The target was a MerR family transcriptional regulator from Actinomycetes.

Target sequence: MTTVYALAVPARLSLDRFARQANLHPVMVRRYVALGLLDCSRDAAGELWFSPAAVRRVARVQRLHTDLSLNYTAIGLVMDLLDRVDELESALRRSQARGHEPADPEVPGSAA

Starting nanobody, numbered sequentially along the chain: QVQLVESGGGVVQTGDSLMLSCTVSGHDDRIIFTGWFRQTPRKQREFVAAILVDGSGTIYGNSVKGRFTVSRDNAKNMVYLRMNSLKPEDTAVYFCAVLRVDPDEDDDGPLKVYWGQGTQVTVSS

In silico complex, binder last:
Amino acid sequence: MTTVYALAVPARLSLDRFARQANLHPVMVRRYVALGLLDCSRDAAGELWFSPAAVRRVARVQRLHTDLSLNYTAIGLVMDLLDRVDELESALRRSQARGHEPADPEVPGSAA
Amino acid sequence: QVQLVESGGGVVQTGDSLMLSCTVSGHDDRIIFTGWFRQTPRKQREFVAAILVDGSGTIYGNSVKGRFTVSRDNAKNMVYLRMNSLKPEDTAVYFCAVLRVDPDEDDDGPLKVYWGQGTQVTVSS
């Protein structure tokens, strides 16, 4: 069975496609980028490209704005802290996984 | 379980200052901020102020910026809201709140707000 969904979903989304998937006006997508709430890449022609995974990030920003009435500056600080928590948890999981390596002399402290 | 108890509400006059306190129990490493919201009968709950868990900053709603100050005493597990230059439009029930990442979700899991019972602040003309 061919996985049609994998072939139909591009690795990156154009501004207009991303805006539609995120249910956010393209002007606001650009504003989120300018505010540092959303990352994108730019090709040689100047076109903006977005990760499909970032649709969920936009949804989180929208919920913080709508449900908690946070302004975008406050949302930026919250998102930065969430990103740092995620980074620290990932680093901790990697450190704990290395601590499960076979005991004794084959594991020098290089991973510590 | 996170539990929050507010105190310090009351009736004051326009221009007065008042300090609210919140005791926070059940604190853990998934808390993002602790702060204050307020509710009037006609409006949705409005964000007032918060302090980030790592001490990196404070966040204020537009209507209170410059007049209100949020602070924290970690040794006592207390969060405070100092309200200066109070106006009648500041009359509301003030809730202490904690924003926390739900432990049952992945890295992008939903954020959950835990609420206190609220304390009434009334500002008379």
């Amino acid at each position: 069975m061919t996985t049609v969904y994998a072939l139909a979903v591009p690795a990156r989304l154009s501004l207009d496609r991303f805006a539609r998937q995120a249910n956010l006006h393209p002007v606001m997508v650009r504003r989120y980028v300018a505010l540092g709430l959303l990352d994108c890449s730019r090709d040689a022609a100047g076109e903006l490209w977005f990760s499909p995974a970032a649709v969920r990030r936009v949804a989180r920003v929208q919920r913080l704005h709508t449900d908690l009435s946070l302004n975008y500056t406050a949302i930026g600080l919250v998102m930065d802290l969430l990103d740092r928590v995620d980074e620290l948890e990932s680093a901790l999981r990697r450190s704990q996984a290395r601590g499960h390596e076979p005991a004794d002399p084959e594991v020098p402290g290089s991973a510590a | 379980q996170v539990q929050l108890v507010e105190s310090g509400g009351g009736v004051v006059q326009t221009g007065d200052s008042l300090m609210l306190s919140c005791t926070v129990s059940g604190h853990d490493d998934r808390i993002i901020f602790t702060g204050w919201f307020r509710q009037t009968p006609r409006k949705q709950r409005e964000f007032v102020a918060a302090i980030l868990v790592d001490g990196s900053g404070t966040i204020y709603g537009n209507s209170v910026k410059g007049r209100f100050t949020v602070s924290r005493d970690n040794a006592k597990n207390m969060v405070y809201l100092r309200m200066n230059s109070l106006k009648p439009e500041d009359t509301a029930v003030y809730f202490c709140a904690v924003l926390r990442v739900d432990p049952d979700e992945d890295d992008d899991g939903p954020l959950k707000v835990y609420w206190g019972q609220g304390t009434q602040v009334t500002v008379s003309s």

All structures and effects on binding here were computed, and none was measured experimentally.

## Mutant 1

L99F+D107N made predicted binding weaker than that of the starting design. In the binder's CDR3, Leu99 had rested against target Leu64, while Asp107 had no consistent partner. The mutant could not be placed reliably, so neither edit could be singled out.

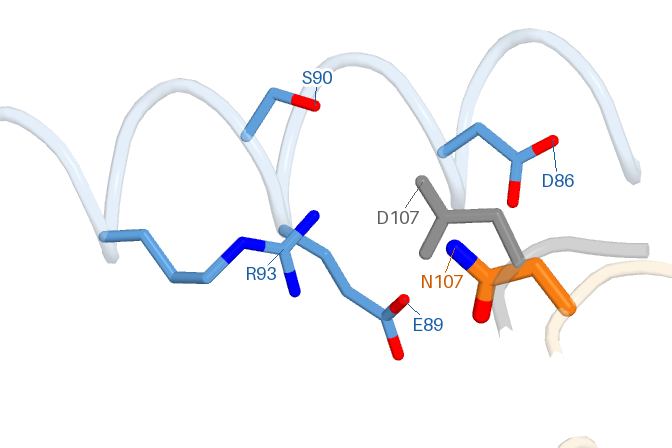
D107N with target Asp86, Glu89, Ser90 and Arg93, showing the old side chain in gray, the new in orange and the target residues in blue. Only one of the repeated predictions is pictured each time, with dashes for its possible hydrogen bonds; the description keeps to bonds found in a majority of the models.

## Mutant 2

With I59W+D106E, computed binding went down. Binder Ile59 in CDR2 had touched target Ala74, and Asp106 in CDR3 had no stable contact. Tryptophan may have been too bulky there, but no dependable pose was available to check this.

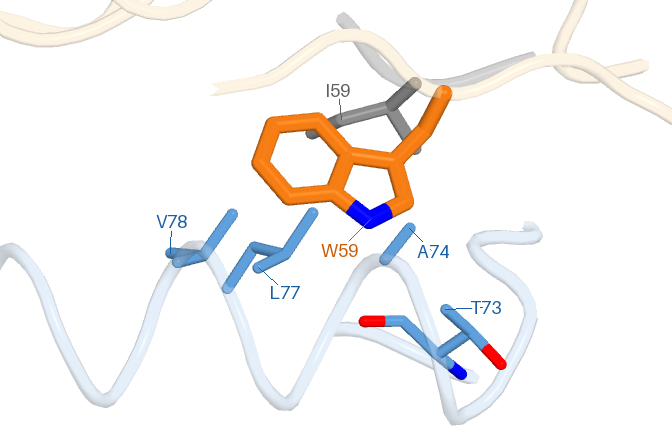
I59W laid onto the earlier pose, with target Thr73, Ala74, Leu77 and Val78.

## Mutant 3

Predicted affinity increased greatly with D29F, which became the current lead. Asp29 in the binder's CDR1 had made no lasting contact, whereas Phe29 lay against Val85, Leu88 and Glu89 on a target helix. The ring probably helped by covering nonpolar surface that a small, charged residue had left exposed.

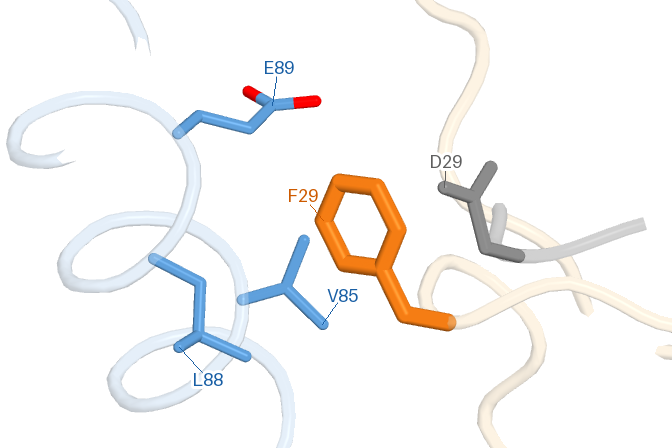
D29F with target Val85, Leu88 and Glu89.

## Mutant 4

V53S improved predicted binding and joined D29F in the current lead. Both valine and serine at this CDR2 position only grazed target Leu81, and binder Arg45 lost a hydrogen bond to the backbone of target Asp67. The contacts did not explain the gain.

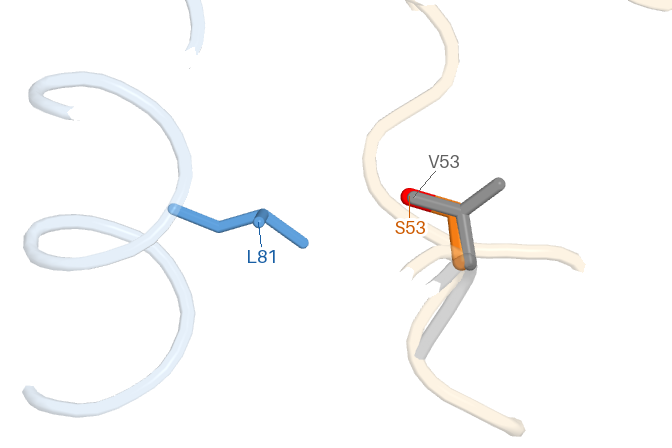
V53S beside target Leu81, with the old binder laid onto the new pose.

## Mutant 5

I32N left predicted binding much weaker. In the current lead, CDR1 residue Ile32 sat among target Val78, Leu81 and Leu82. The mutant gave no trustworthy pose, but a polar amide was probably a poor partner for this hydrophobic patch.

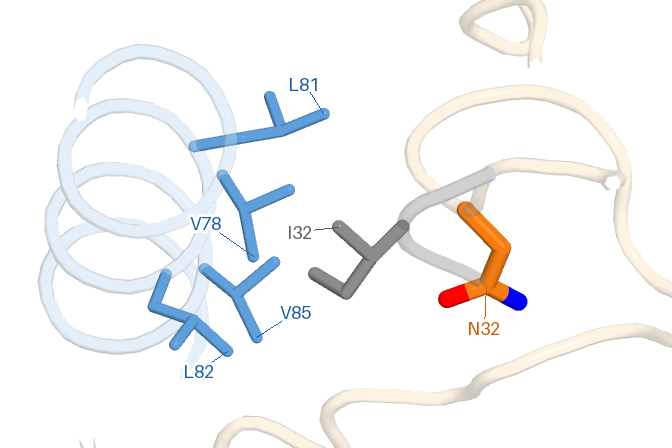
I32N laid onto the earlier pose, with target Val78, Leu81, Leu82 and Val85.

## Mutant 6

Computed binding went down sharply with L52D. Leu52 in CDR2 had contacted target Leu77 and Leu81, while aspartate only brushed Leu81. The binder shifted, gaining contacts through Phe37, Phe47 and Ile59, but its Phe29 left target Leu88 and its Asp54 left Leu81. Placing a charge against leucines was the likely cost.

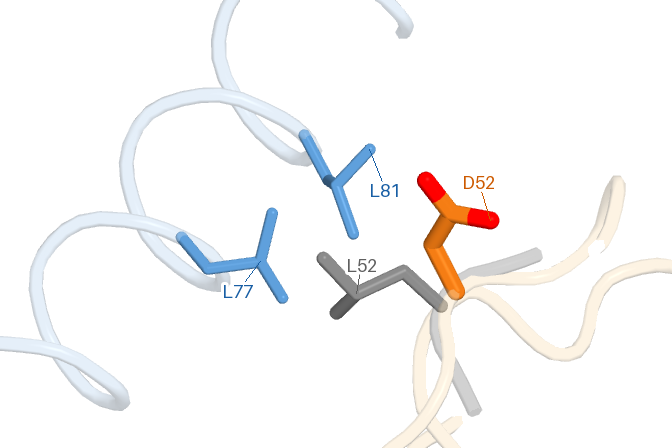
L52D with target Leu77 and Leu81.

## Mutant 7

F29M reduced predicted binding. Of the ring's three target partners, methionine kept only Glu89. In the shifted pose, binder Gly109 gained a backbone hydrogen bond to target Arg60, but binder Leu52 and Val101 lost target Leu77 and Val85, respectively. A flexible chain apparently covered this helix less well than a broad ring.

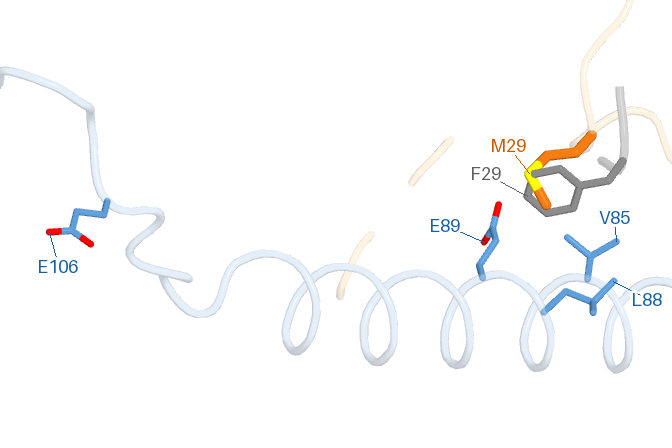
F29M with target Val85, Leu88, Glu89 and Glu106.

## Mutant 8

D108P+P110G made predicted binding stronger, and both CDR3 edits entered the current lead. Pro108 lightly touched target Arg56 and Ala59, where aspartate had no regular partner, and Gly110 gave up the old proline's contact with target Arg60.

Elsewhere, binder Phe29 reached target Leu92, Ile32 exchanged target Val78 for Val85, and Asp54 formed a salt bridge with target Arg84. Binder Leu52 and Leu111 lost target Leu77 and Leu64, respectively. Moving the rigid proline may have reshaped the loop and seated the binder better, though neither edit was tested alone.

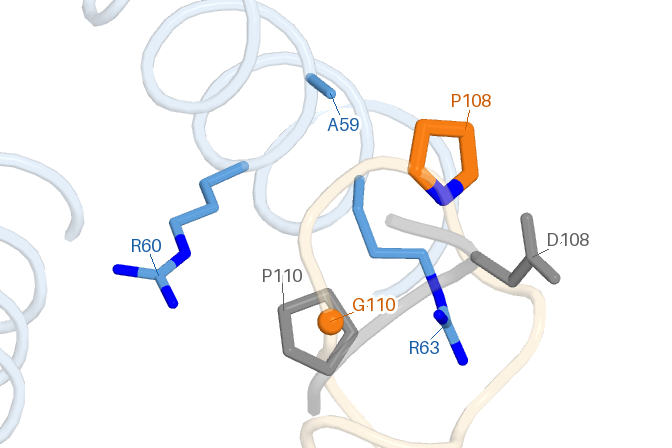
D108P+P110G with target Ala59, Arg60 and Arg63.

## Mutant 9

Predicted affinity decreased with D54Y+P108S. Tyr54 in CDR2 still met target Leu81 but could not form the salt bridge to Arg84. Ser108 gained packing and a backbone hydrogen bond with target Arg63, while binder Asp107 lost its salt bridge to that arginine and Phe29 lost target Leu92. The lost charge pairs may have outweighed the gains.

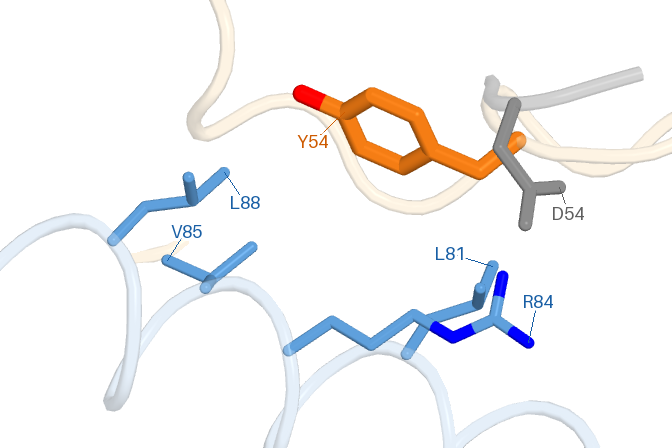
D54Y with target Leu81, Arg84, Val85 and Leu88.

## Mutant 10

F33L+L111V greatly reduced predicted binding. In CDR1, Leu33 scarcely reached target Val78, which phenylalanine had covered. In CDR3, Val111 kept target Leu82 but lost the contact with Arg60 and the backbone hydrogen bond to Arg63. The salt bridges from binder Asp54 and Asp107 also disappeared. Both smaller side chains probably underfilled their sites, in unknown shares.

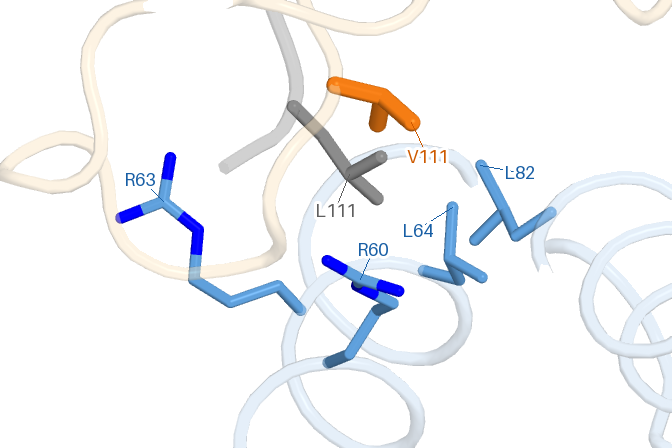
L111V with target Arg60, Arg63, Leu64 and Leu82.

## Mutant 11

With I32R, predicted binding was far weaker. Binder Arg32 kept target Leu82 and Val85, lost Leu81 and formed a salt bridge with Glu89. The pose moved, and binder Phe29 came away from target Leu88, Glu89 and Leu92. The new charge pair seemed a poor trade for that packing.

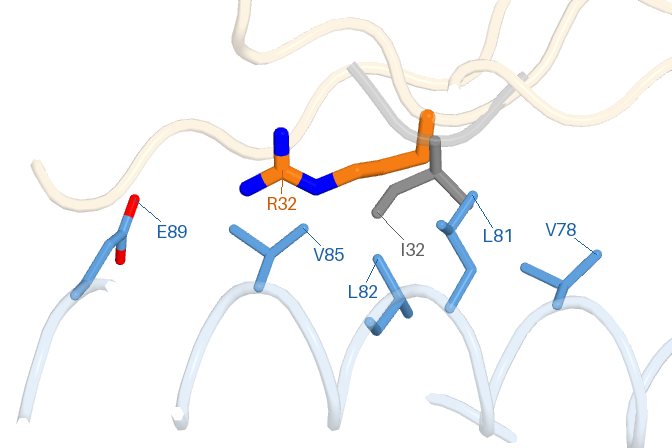
I32R with target Val78, Leu81, Leu82, Val85 and Glu89.

## Mutant 12

V101E+G109Q, both in CDR3, sent computed binding down steeply. Val101 had rested on target Val85. Glu101 instead touched Leu82 and paired with Arg60, but lay near target Asp86 and Glu89. Gln109 kept the backbone hydrogen bond to Arg60 and added packing there, while binder Phe29 and Ile32 lost hydrophobic contacts. Repulsion between the acidic groups was a plausible cause, although the edits were not separated.

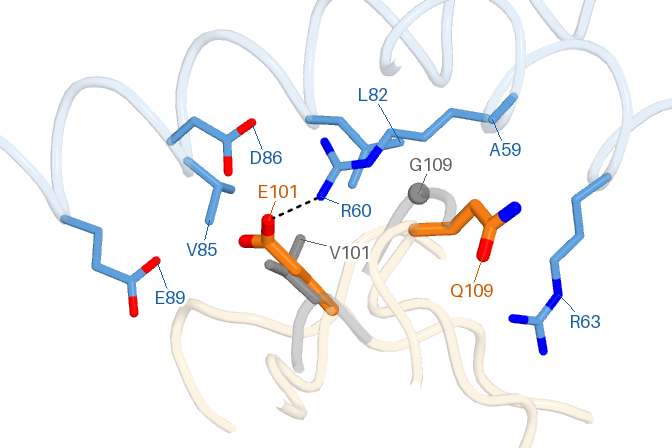
V101E+G109Q with target Arg60, Leu82, Val85, Asp86 and Glu89.

## Mutant 13

Predicted affinity decreased greatly with I32M+L111D. Binder Ile32 and Leu111 had both leaned on target Leu82, among other partners, and the mutant yielded no reliable complex. Aspartate beside that leucine was a likely liability, but methionine may also have contributed.

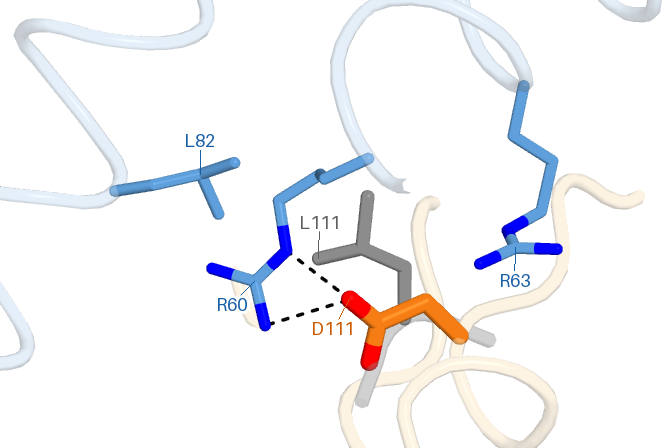
L111D with target Arg60, Arg63 and Leu82.

## Mutant 14

I59Y made predicted binding much weaker. Binder Tyr59 contacted target Leu77 instead of Ala74. Together with the earlier mutant containing I59W, this suggested that a large aromatic fitted poorly where isoleucine had met the small alanine.

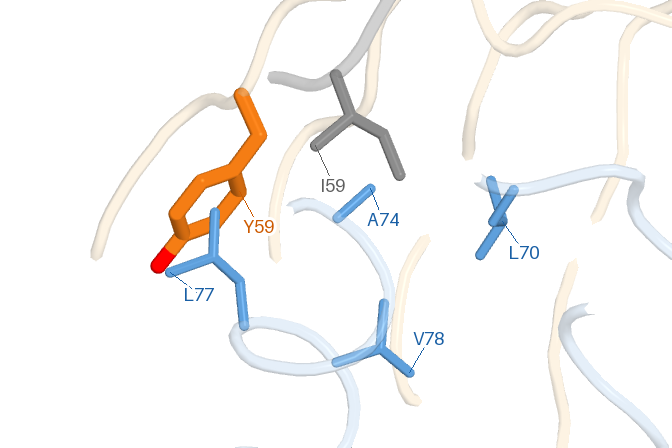
I59Y with target Leu70, Ala74, Leu77 and Val78.

## Mutant 15

Computed binding went down with G109Y. The backbone hydrogen bond to target Arg60 survived, but the ring added no contact. Binder Ile32 and Leu52 regained target Val78 and Leu77, while Phe29 lost target Leu92 and Ile32 lost Val85. Glycine's flexibility may have suited this loop better.

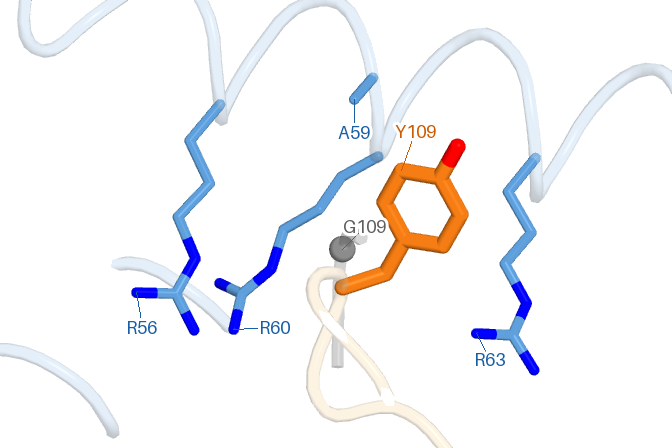
G109Y with target Arg56, Ala59, Arg60 and Arg63.

## Mutant 16

S53M+L111Q reduced predicted binding by a wide margin. Binder Met53, like serine, only skimmed target Leu81. Gln111 touched target Leu64 but lost leucine's contacts with Arg60 and Leu82 and its backbone hydrogen bond to Arg63. This pointed to position 111 without isolating it.

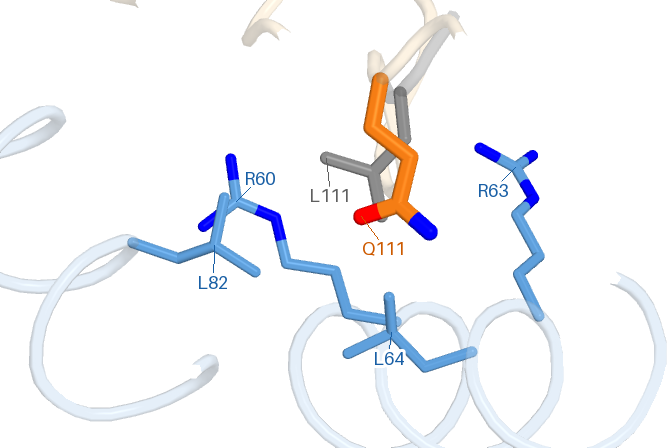
L111Q with target Arg60, Arg63, Leu64 and Leu82.

## Mutant 17

With L52W, predicted affinity decreased sharply. Tryptophan spread over target Leu77, Val78 and Leu81, where binder Leu52 had met only Leu81. Binder Phe33 gained target Leu70, but Phe29 lost target Leu92 and Asp54 lost its packing on Leu81. Despite touching more, the large ring probably disturbed the surrounding fit.

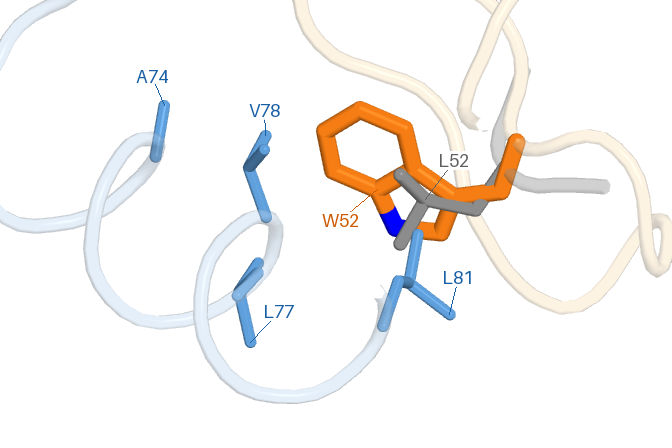
L52W with target Ala74, Leu77, Val78 and Leu81.

## Final design

The best design was mutant 8, carrying D29F+V53S+D108P+P110G. Its interface was confidently modelled, and its predicted binding was far stronger than that of the starting design.

Final sequence: QVQLVESGGGVVQTGDSLMLSCTVSGHDFRIIFTGWFRQTPRKQREFVAAILSDGSGTIYGNSVKGRFTVSRDNAKNMVYLRMNSLKPEDTAVYFCAVLRVDPDEDDPGGLKVYWGQGTQVTVSS

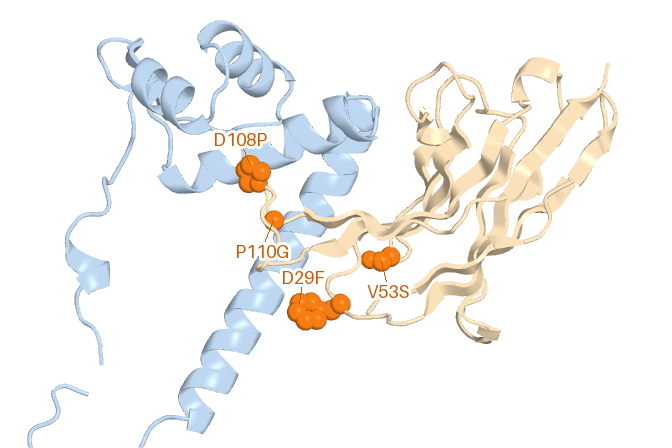
The final complex, with the target in pale blue, the binder in pale orange and the side chains changed from the start as orange spheres.

The predictions favored closely sized hydrophobic side chains along the target's helical face from Ala74 to Leu92. On the binder, that meant an aromatic at 29, the clearest single gain, and medium aliphatic residues at 32, 52 and 59. Phe33, Val101 and Leu111 also appeared worth keeping, on the evidence of paired edits. Binder Phe37, Phe47 and Val113 covered target Leu68 and Leu70 but were never varied.

Around this core, the favored design paired binder Arg30, Asp54 and Asp107 with target Glu89, Arg84 and Arg63, respectively, and had serine at 53 and Pro-Gly-Gly at 108 to 110. The predictions disfavored polar or charged residues in the hydrophobic core, bulky aromatics at 52, 59 or 109, and changes that pulled Phe29 off its helix, even when they added contacts elsewhere.